# Binder side chains at the surface of YlxP-like protein

Target, YlxP-like protein: MWIGWIEFDLLMGDVHSLKQKRSLVRPVVAELRRKFPVSAAEVGHLDLHRRALVGASVVAADRAHVVDVLDEIERLVAFRPEFELLSAHRDMLRSDEE

Starting binder: MSLLEKLKDLVKEIEEEGKDKKEAKGAVKLFVKRTAELAEEFQKSPEGDDVDKVLLLIFPLHARFIKKAKAGKIKTKQDLIDLYNEAFEENQ

Structure prediction before any mutation:
Amino acid sequence: MWIGWIEFDLLMGDVHSLKQKRSLVRPVVAELRRKFPVSAAEVGHLDLHRRALVGASVVAADRAHVVDVLDEIERLVAFRPEFELLSAHRDMLRSDEE
Amino acid sequence: MSLLEKLKDLVKEIEEEGKDKKEAKGAVKLFVKRTAELAEEFQKSPEGDDVDKVLLLIFPLHARFIKKAKAGKIKTKQDLIDLYNEAFEENQ
Repeated sequence: MWIGWIEFDLLMGDVHSLKQKRSLVRPVVAELRRKFPVSAAEVGHLDLHRRALVGASVVAADRAHVVDVLDEIERLVAFRPEFELLSAHRDMLRSDEE
Repeated sequence: MSLLEKLKDLVKEIEEEGKDKKEAKGAVKLFVKRTAELAEEFQKSPEGDDVDKVLLLIFPLHARFIKKAKAGKIKTKQDLIDLYNEAFEENQ
């Protein structure tokens, strides 16, 4: 069984409150959860109006499926016009050890 | 039982998995399986909960697990339990 994660550091322009930030971030997190077999959440920069750290994790039977899902997630987030993607970091592991 | 309570109960399940063995192998499989099942339940739950409680759940556990496992730091069931407790304490 394979487990992987991806974490995005996002910048948003022209946002002046936490309520406004959440209206931009919540739909993306909800879309990730709906489209992919993932656990997704905003995981950092919670107090900042113009920054968000968004993470997603996926578990699948094989490595190629985890990679495919992480690639699709990154593409979805990178194409969102409301965000500037500052960085994306990912990692993965076989859970039952070699 | 709430998602948070089910996630807390996972520690008890890990402790009981293969009680006569201190090795993490069976407990790792249980941890990965149960957190994936809870993630699927979470996808169907309304997001009316406290955001901080939601953020304590599955992503931090998976990210920390991968980091520690690659460093060779997941060798016993207790190592998984410690990882669990650390993730909850850091996200409170």

All structures and binding effects here are model predictions, so experiments might show something different.

## Helix 3 and the target's strands

How does the binder replacement I66H change affinity for the target?

Prediction: It probably lowers it sharply, and the starting design remains the running best. I66, on helix 3, nestles among target I3, G4, W5, D91, M92 and L93. A polar ring likely suits this largely nonpolar patch poorly, although the histidine design cannot be placed reliably on the target.

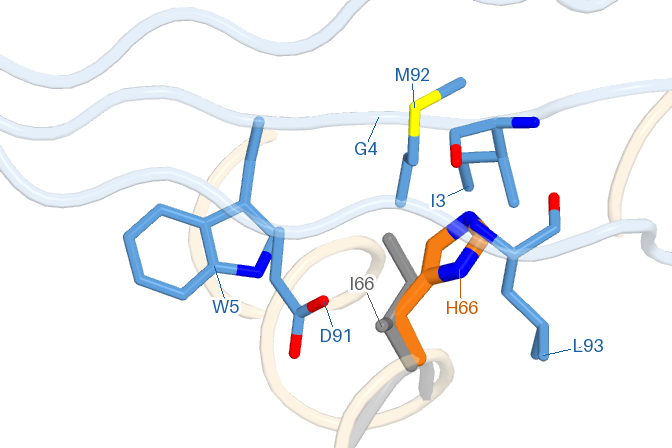
I66H laid onto the earlier pose, with the old side chain gray, the new one orange and target residues, including I3, W5 and L93, blue. The close-ups each come from a single predicted structure, whose polar contacts are dashed; the text counts only contacts that most of the models share.

Is there any binding penalty from I58S?

Prediction: Yes, a large one, so I58 stays. This helix 3 isoleucine rests against target S39, and with serine the binding position becomes uncertain. Serine is probably too small to cover the same surface.

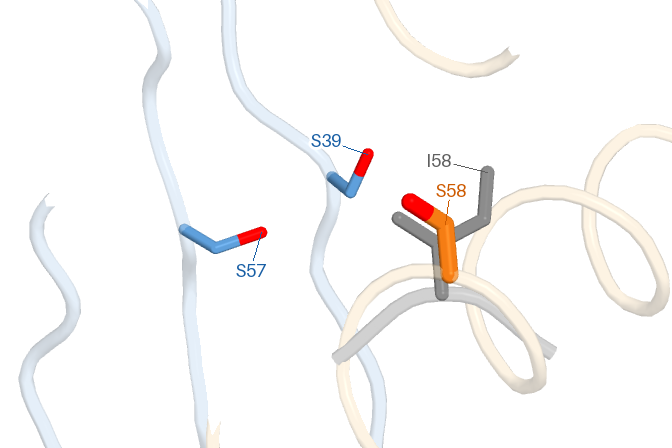
I58S with target S39 and S57.

Would the A63K design outcompete the running best for the target?

Prediction: Yes, plausibly by a wide margin, and A63K is carried forward. The helix 3 alanine touches only target W5. Lysine keeps that contact and adds a salt bridge to target E7, so either fuller packing or charge pairing could help. Elsewhere, binder L55 gains contact with target S39, while binder V32 and I66 lose some packing.

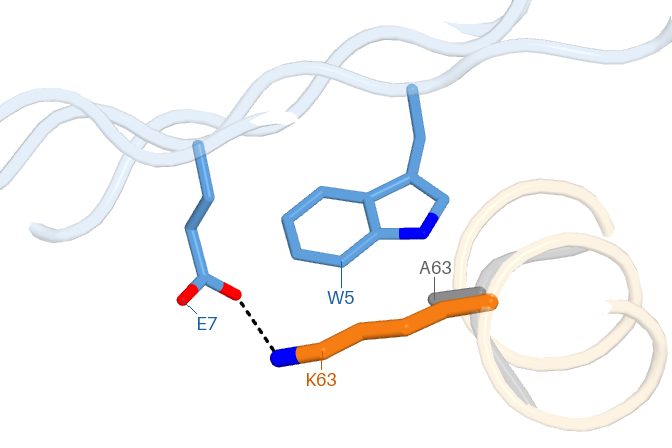
A63K with target W5 and E7.

## Helix 2 and the target's helix and loop

What verdict describes the binding consequence of F42Q?

Prediction: Improvement. F42Q joins the running best. The helix 2 phenylalanine lies against target R33, whereas glutamine only grazes R33 and V38. No new contact explains the gain, though a bulky ring may be awkward to accommodate here.

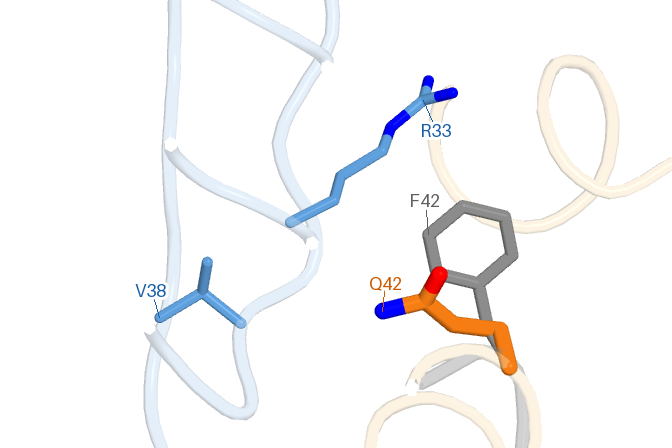
F42Q with target R33 and V38.

Is V32H+A36I+Q43F a better binder, a worse binder or equivalent?

Prediction: A far worse binder, and none of these helix 2 replacements is kept. In the running best, V32 meets target I3, V59 and S95, and A36 also meets V59. Binder Q43 hydrogen-bonds to the target backbone at R34 and F36. The new design has no dependable placement. Phenylalanine cannot make those hydrogen bonds, and the other two replacements may crowd the target, but their effects cannot be separated.

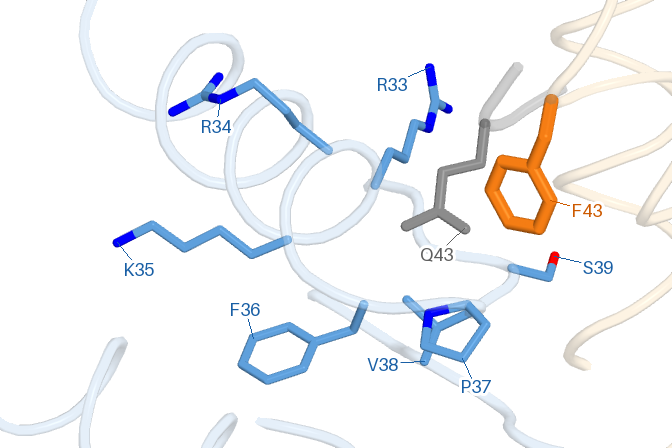
Q43F with the target segment from R33 to S39.

Would you expect Q43S to loosen this binder's hold on the target?

Prediction: Yes, it loosens, so Q43 stays. Serine gives up the backbone hydrogen bonds and the contact with target P37, merely brushing target R33. Although polar, it seems too short to reach glutamine's partners.

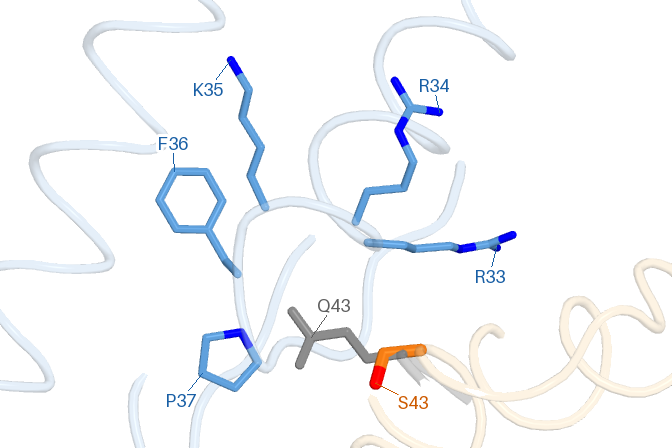
Q43S with the target segment from R33 to P37.

## Around the target's charged side chains

How does K70Y change affinity for the target?

Prediction: It probably lowers it greatly, and the replacement is dropped. K70, on helix 3, forms a salt bridge with target D91, hydrogen-bonds to the M92 backbone and leans on L93. The tyrosine design's contacts are uncertain, but in this sequence a rigid, neutral ring may struggle to stand in for flexible, charged lysine.

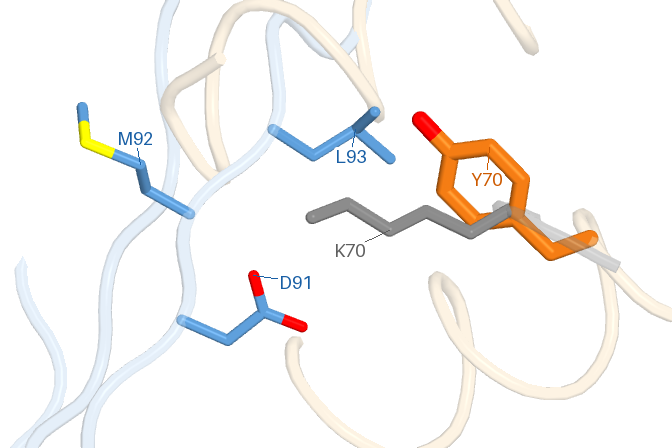
K70Y laid onto the earlier pose, with target D91, M92 and L93.

Does K70V carry any binding penalty?

Prediction: Yes, a heavy one, so K70 stays. Again, no trustworthy bound arrangement emerges. Valine's short, nonpolar side chain cannot reproduce lysine's bonds to target D91 and M92, which likely accounts for the loss.

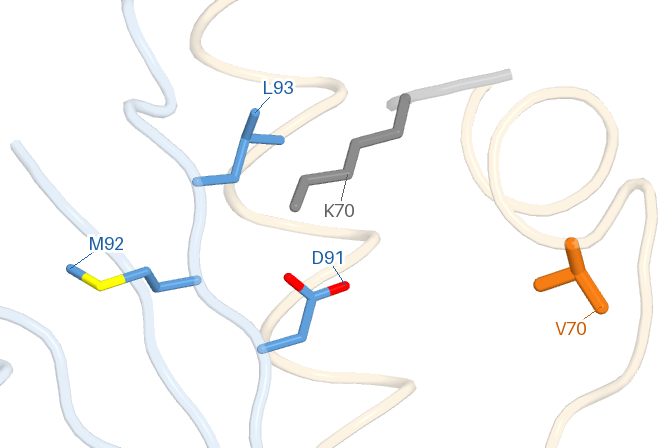
K70V laid onto the earlier pose, with target D91, M92 and L93.

Would the Q42R design outcompete the running best?

Prediction: No, plausibly it would lose, and it is set aside. Where glutamine skims target R33 and V38 from helix 2, arginine brings a positive charge close to R33, suggesting repulsion. Binder F65 also gains contact with target L93, while binder L56 loses target V43.

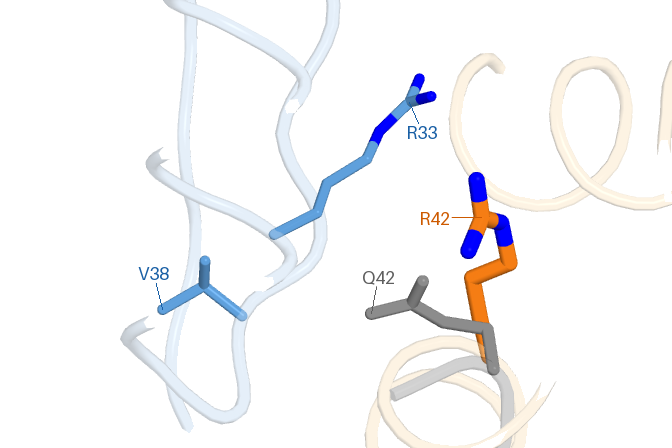
Q42R with target R33 and V38.

What is the binding consequence of K63V?

Prediction: None. The designs are about level, and K63 is retained. Valine still lies against target W5 but has no salt bridge to E7. This suggests that lysine's advantage over alanine owes more to added bulk beside W5 than to charge.

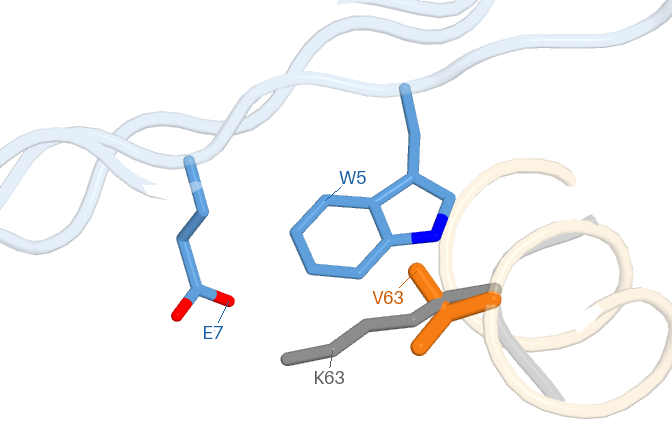
K63V with target W5 and E7.

## Along the target's loops

Does A39L make a better binder, a worse binder or an equivalent one?

Prediction: A better binder, which becomes the running best. The helix 2 alanine reaches only target V38, while leucine spans P37, V38 and S39, probably filling spare room along this loop. Nearby, binder Q43 shifts a hydrogen bond from the backbone of target F36 to that of K35, and binder V32 trades target V59 for M1.

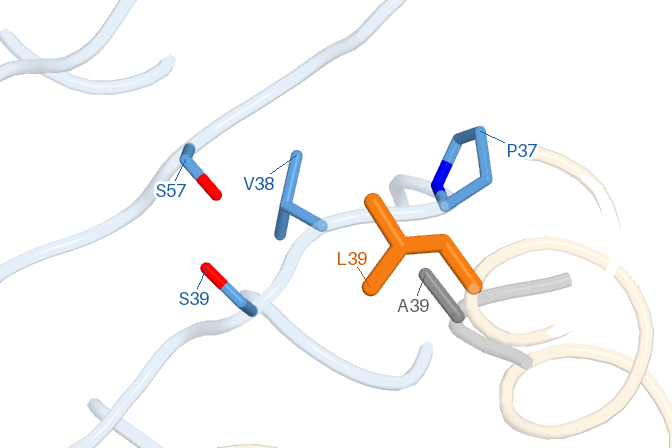
A39L with target P37, V38, S39 and S57.

Should V28I loosen the binder's hold?

Prediction: No, the hold is about unchanged, and V28 stays. Isoleucine turns a glancing contact between helix 2 and target S95 into a fuller one, but extra packing at this spot appears to be worth little.

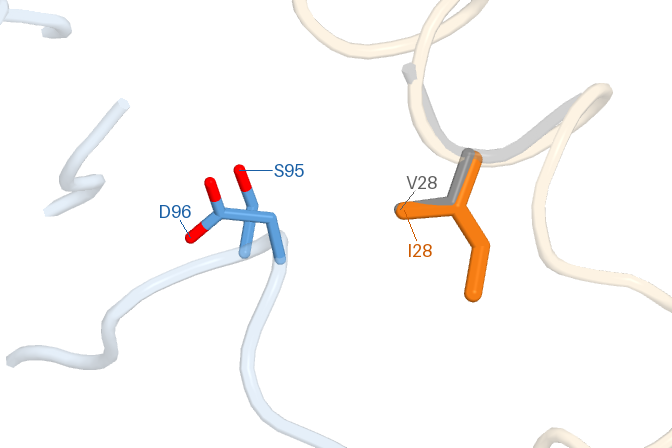
V28I with target S95 and D96.

What does Q42L+L55G+P60Q do to affinity for the target?

Prediction: It probably raises it, and all three replacements are carried forward. On helix 2, L42 grazes target V38 and S39, as lightly engaged as glutamine. On helix 3, G55 gives up leucine's packing against target R33 and S39 for faint contact with S39, A40 and A41. Q60 just reaches target V43, where proline has no lasting contact.

The firmer new contacts lie elsewhere. The backbone of binder P46 hydrogen-bonds to target R33, binder V51 rests against that arginine, and binder D52 forms a salt bridge with target R26, although binder L56 loses target A41. Removing a bulky leucine and a helix-straining proline may let the binder settle differently, but no single replacement can take the credit.

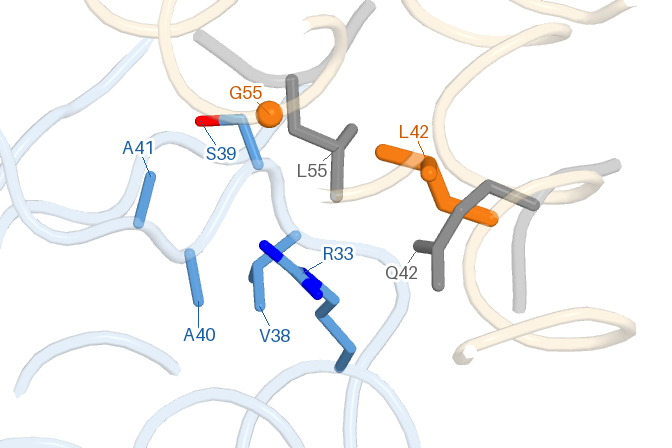
L55G and Q42L with target R33, V38, S39, A40 and A41.

Any binding penalty from E40D?

Prediction: None to speak of, and no bonus either, so E40 stays. Both acidic side chains only brush target P37 from helix 2. Binder L39 gains contact with target V58 and binder E47 pairs with target R34, without evident benefit.

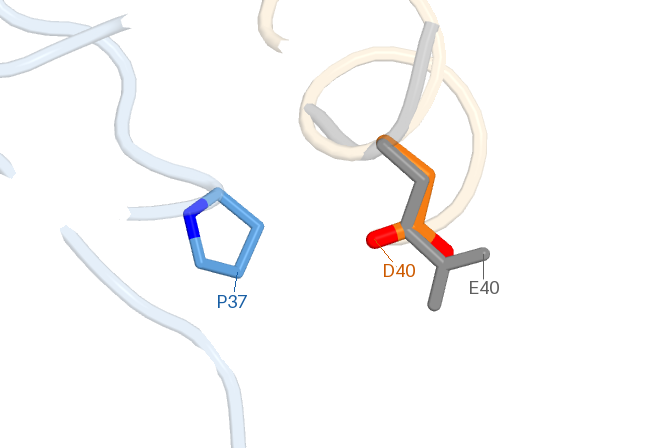
E40D with target P37.

## The target's strands around V59 and D91

Would V32L+L39F+K70Y outcompete the running best?

Prediction: Plausibly not; they look evenly matched, and the running best stands. Binder L32 touches target M1 and I3 more lightly than valine does. F39 keeps leucine's loop contacts and extends to target S57, V58 and V59. Y70 loses the salt bridge to target D91 but keeps the M92 backbone hydrogen bond and lies against M92 and L93. Binder L42, Q43 and P46 also gain contacts.

K70Y alone is predicted to be very costly in the earlier sequence, so its effect seems to depend on context. Either its companion replacements or those adopted in between could compensate.

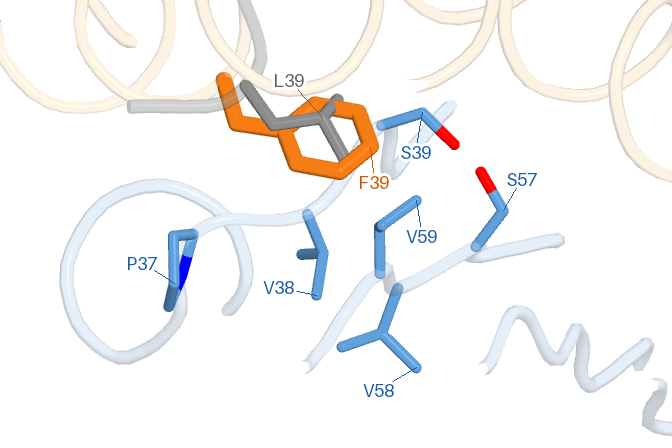
L39F with target P37 to S39 and S57 to V59.

Which verdict sums up the binding consequence of K70H?

Prediction: None. With the designs roughly equal, K70 stays. Histidine exchanges the salt bridge to target D91 for a hydrogen bond and preserves the M92 backbone bond and the L93 contact. Binder I66 regains target W5, while binder P46 loses its hydrogen bond to target R33. In this sequence, hydrogen bonding from position 70 appears sufficient without a salt bridge.

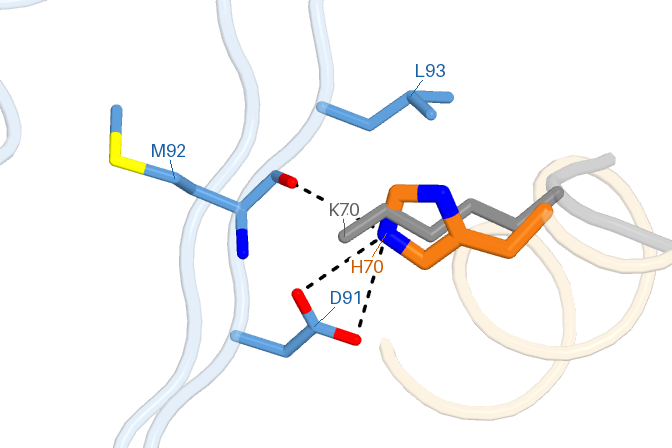
K70H with target D91, M92 and L93.

## What the target wants across the interface

The best design overall carries A39L+F42L+L55G+P60Q+A63K and is predicted to bind far better than the start, with a confidently modelled interface.

Its sequence: MSLLEKLKDLVKEIEEEGKDKKEAKGAVKLFVKRTAELLEELQKSPEGDDVDKVGLLIFQLHKRFIKKAKAGKIKTKQDLIDLYNEAFEENQ

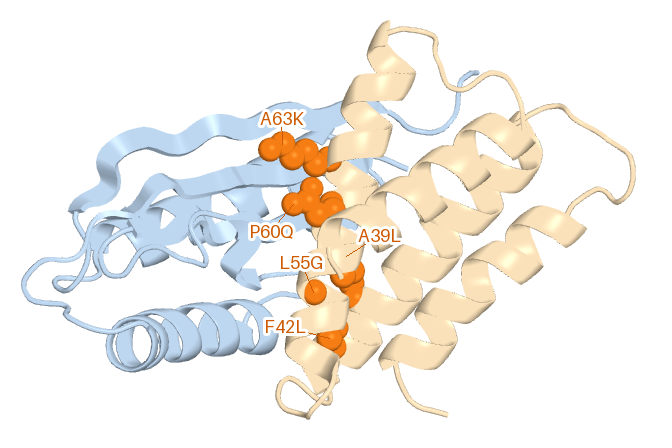
The whole final complex, with the target pale blue, the binder pale orange and side chains that differ from the start as orange spheres.

On binder helix 3, the predictions favor nonpolar bulk at I58, against target S39, and at I66, against target I3, M92 and L93. Binder F59, H62 and F65 also cover the target's strands, though none is varied. Position 63 does better with more than alanine beside target W5, and lysine and valine serve about equally. Position 70 favors a side chain that can hydrogen-bond to the target's M92 backbone: lysine, or histidine in the final sequence, with tyrosine depending on context.

On helix 2, the predictions favor a large nonpolar residue such as leucine at 39, glutamine's reach to the target backbone at 43, and an uncharged, nonaromatic residue at 42. L42, G55 and Q60 are supported as a set, with which binder P46, V51 and D52 engage the target helix bearing R26 and R33.

The changes predicted to weaken binding, and so best avoided, are serine at 43 or 58, histidine at 66, valine at 70, a positive charge at 42 beside target R33, and the combination V32H+A36I+Q43F.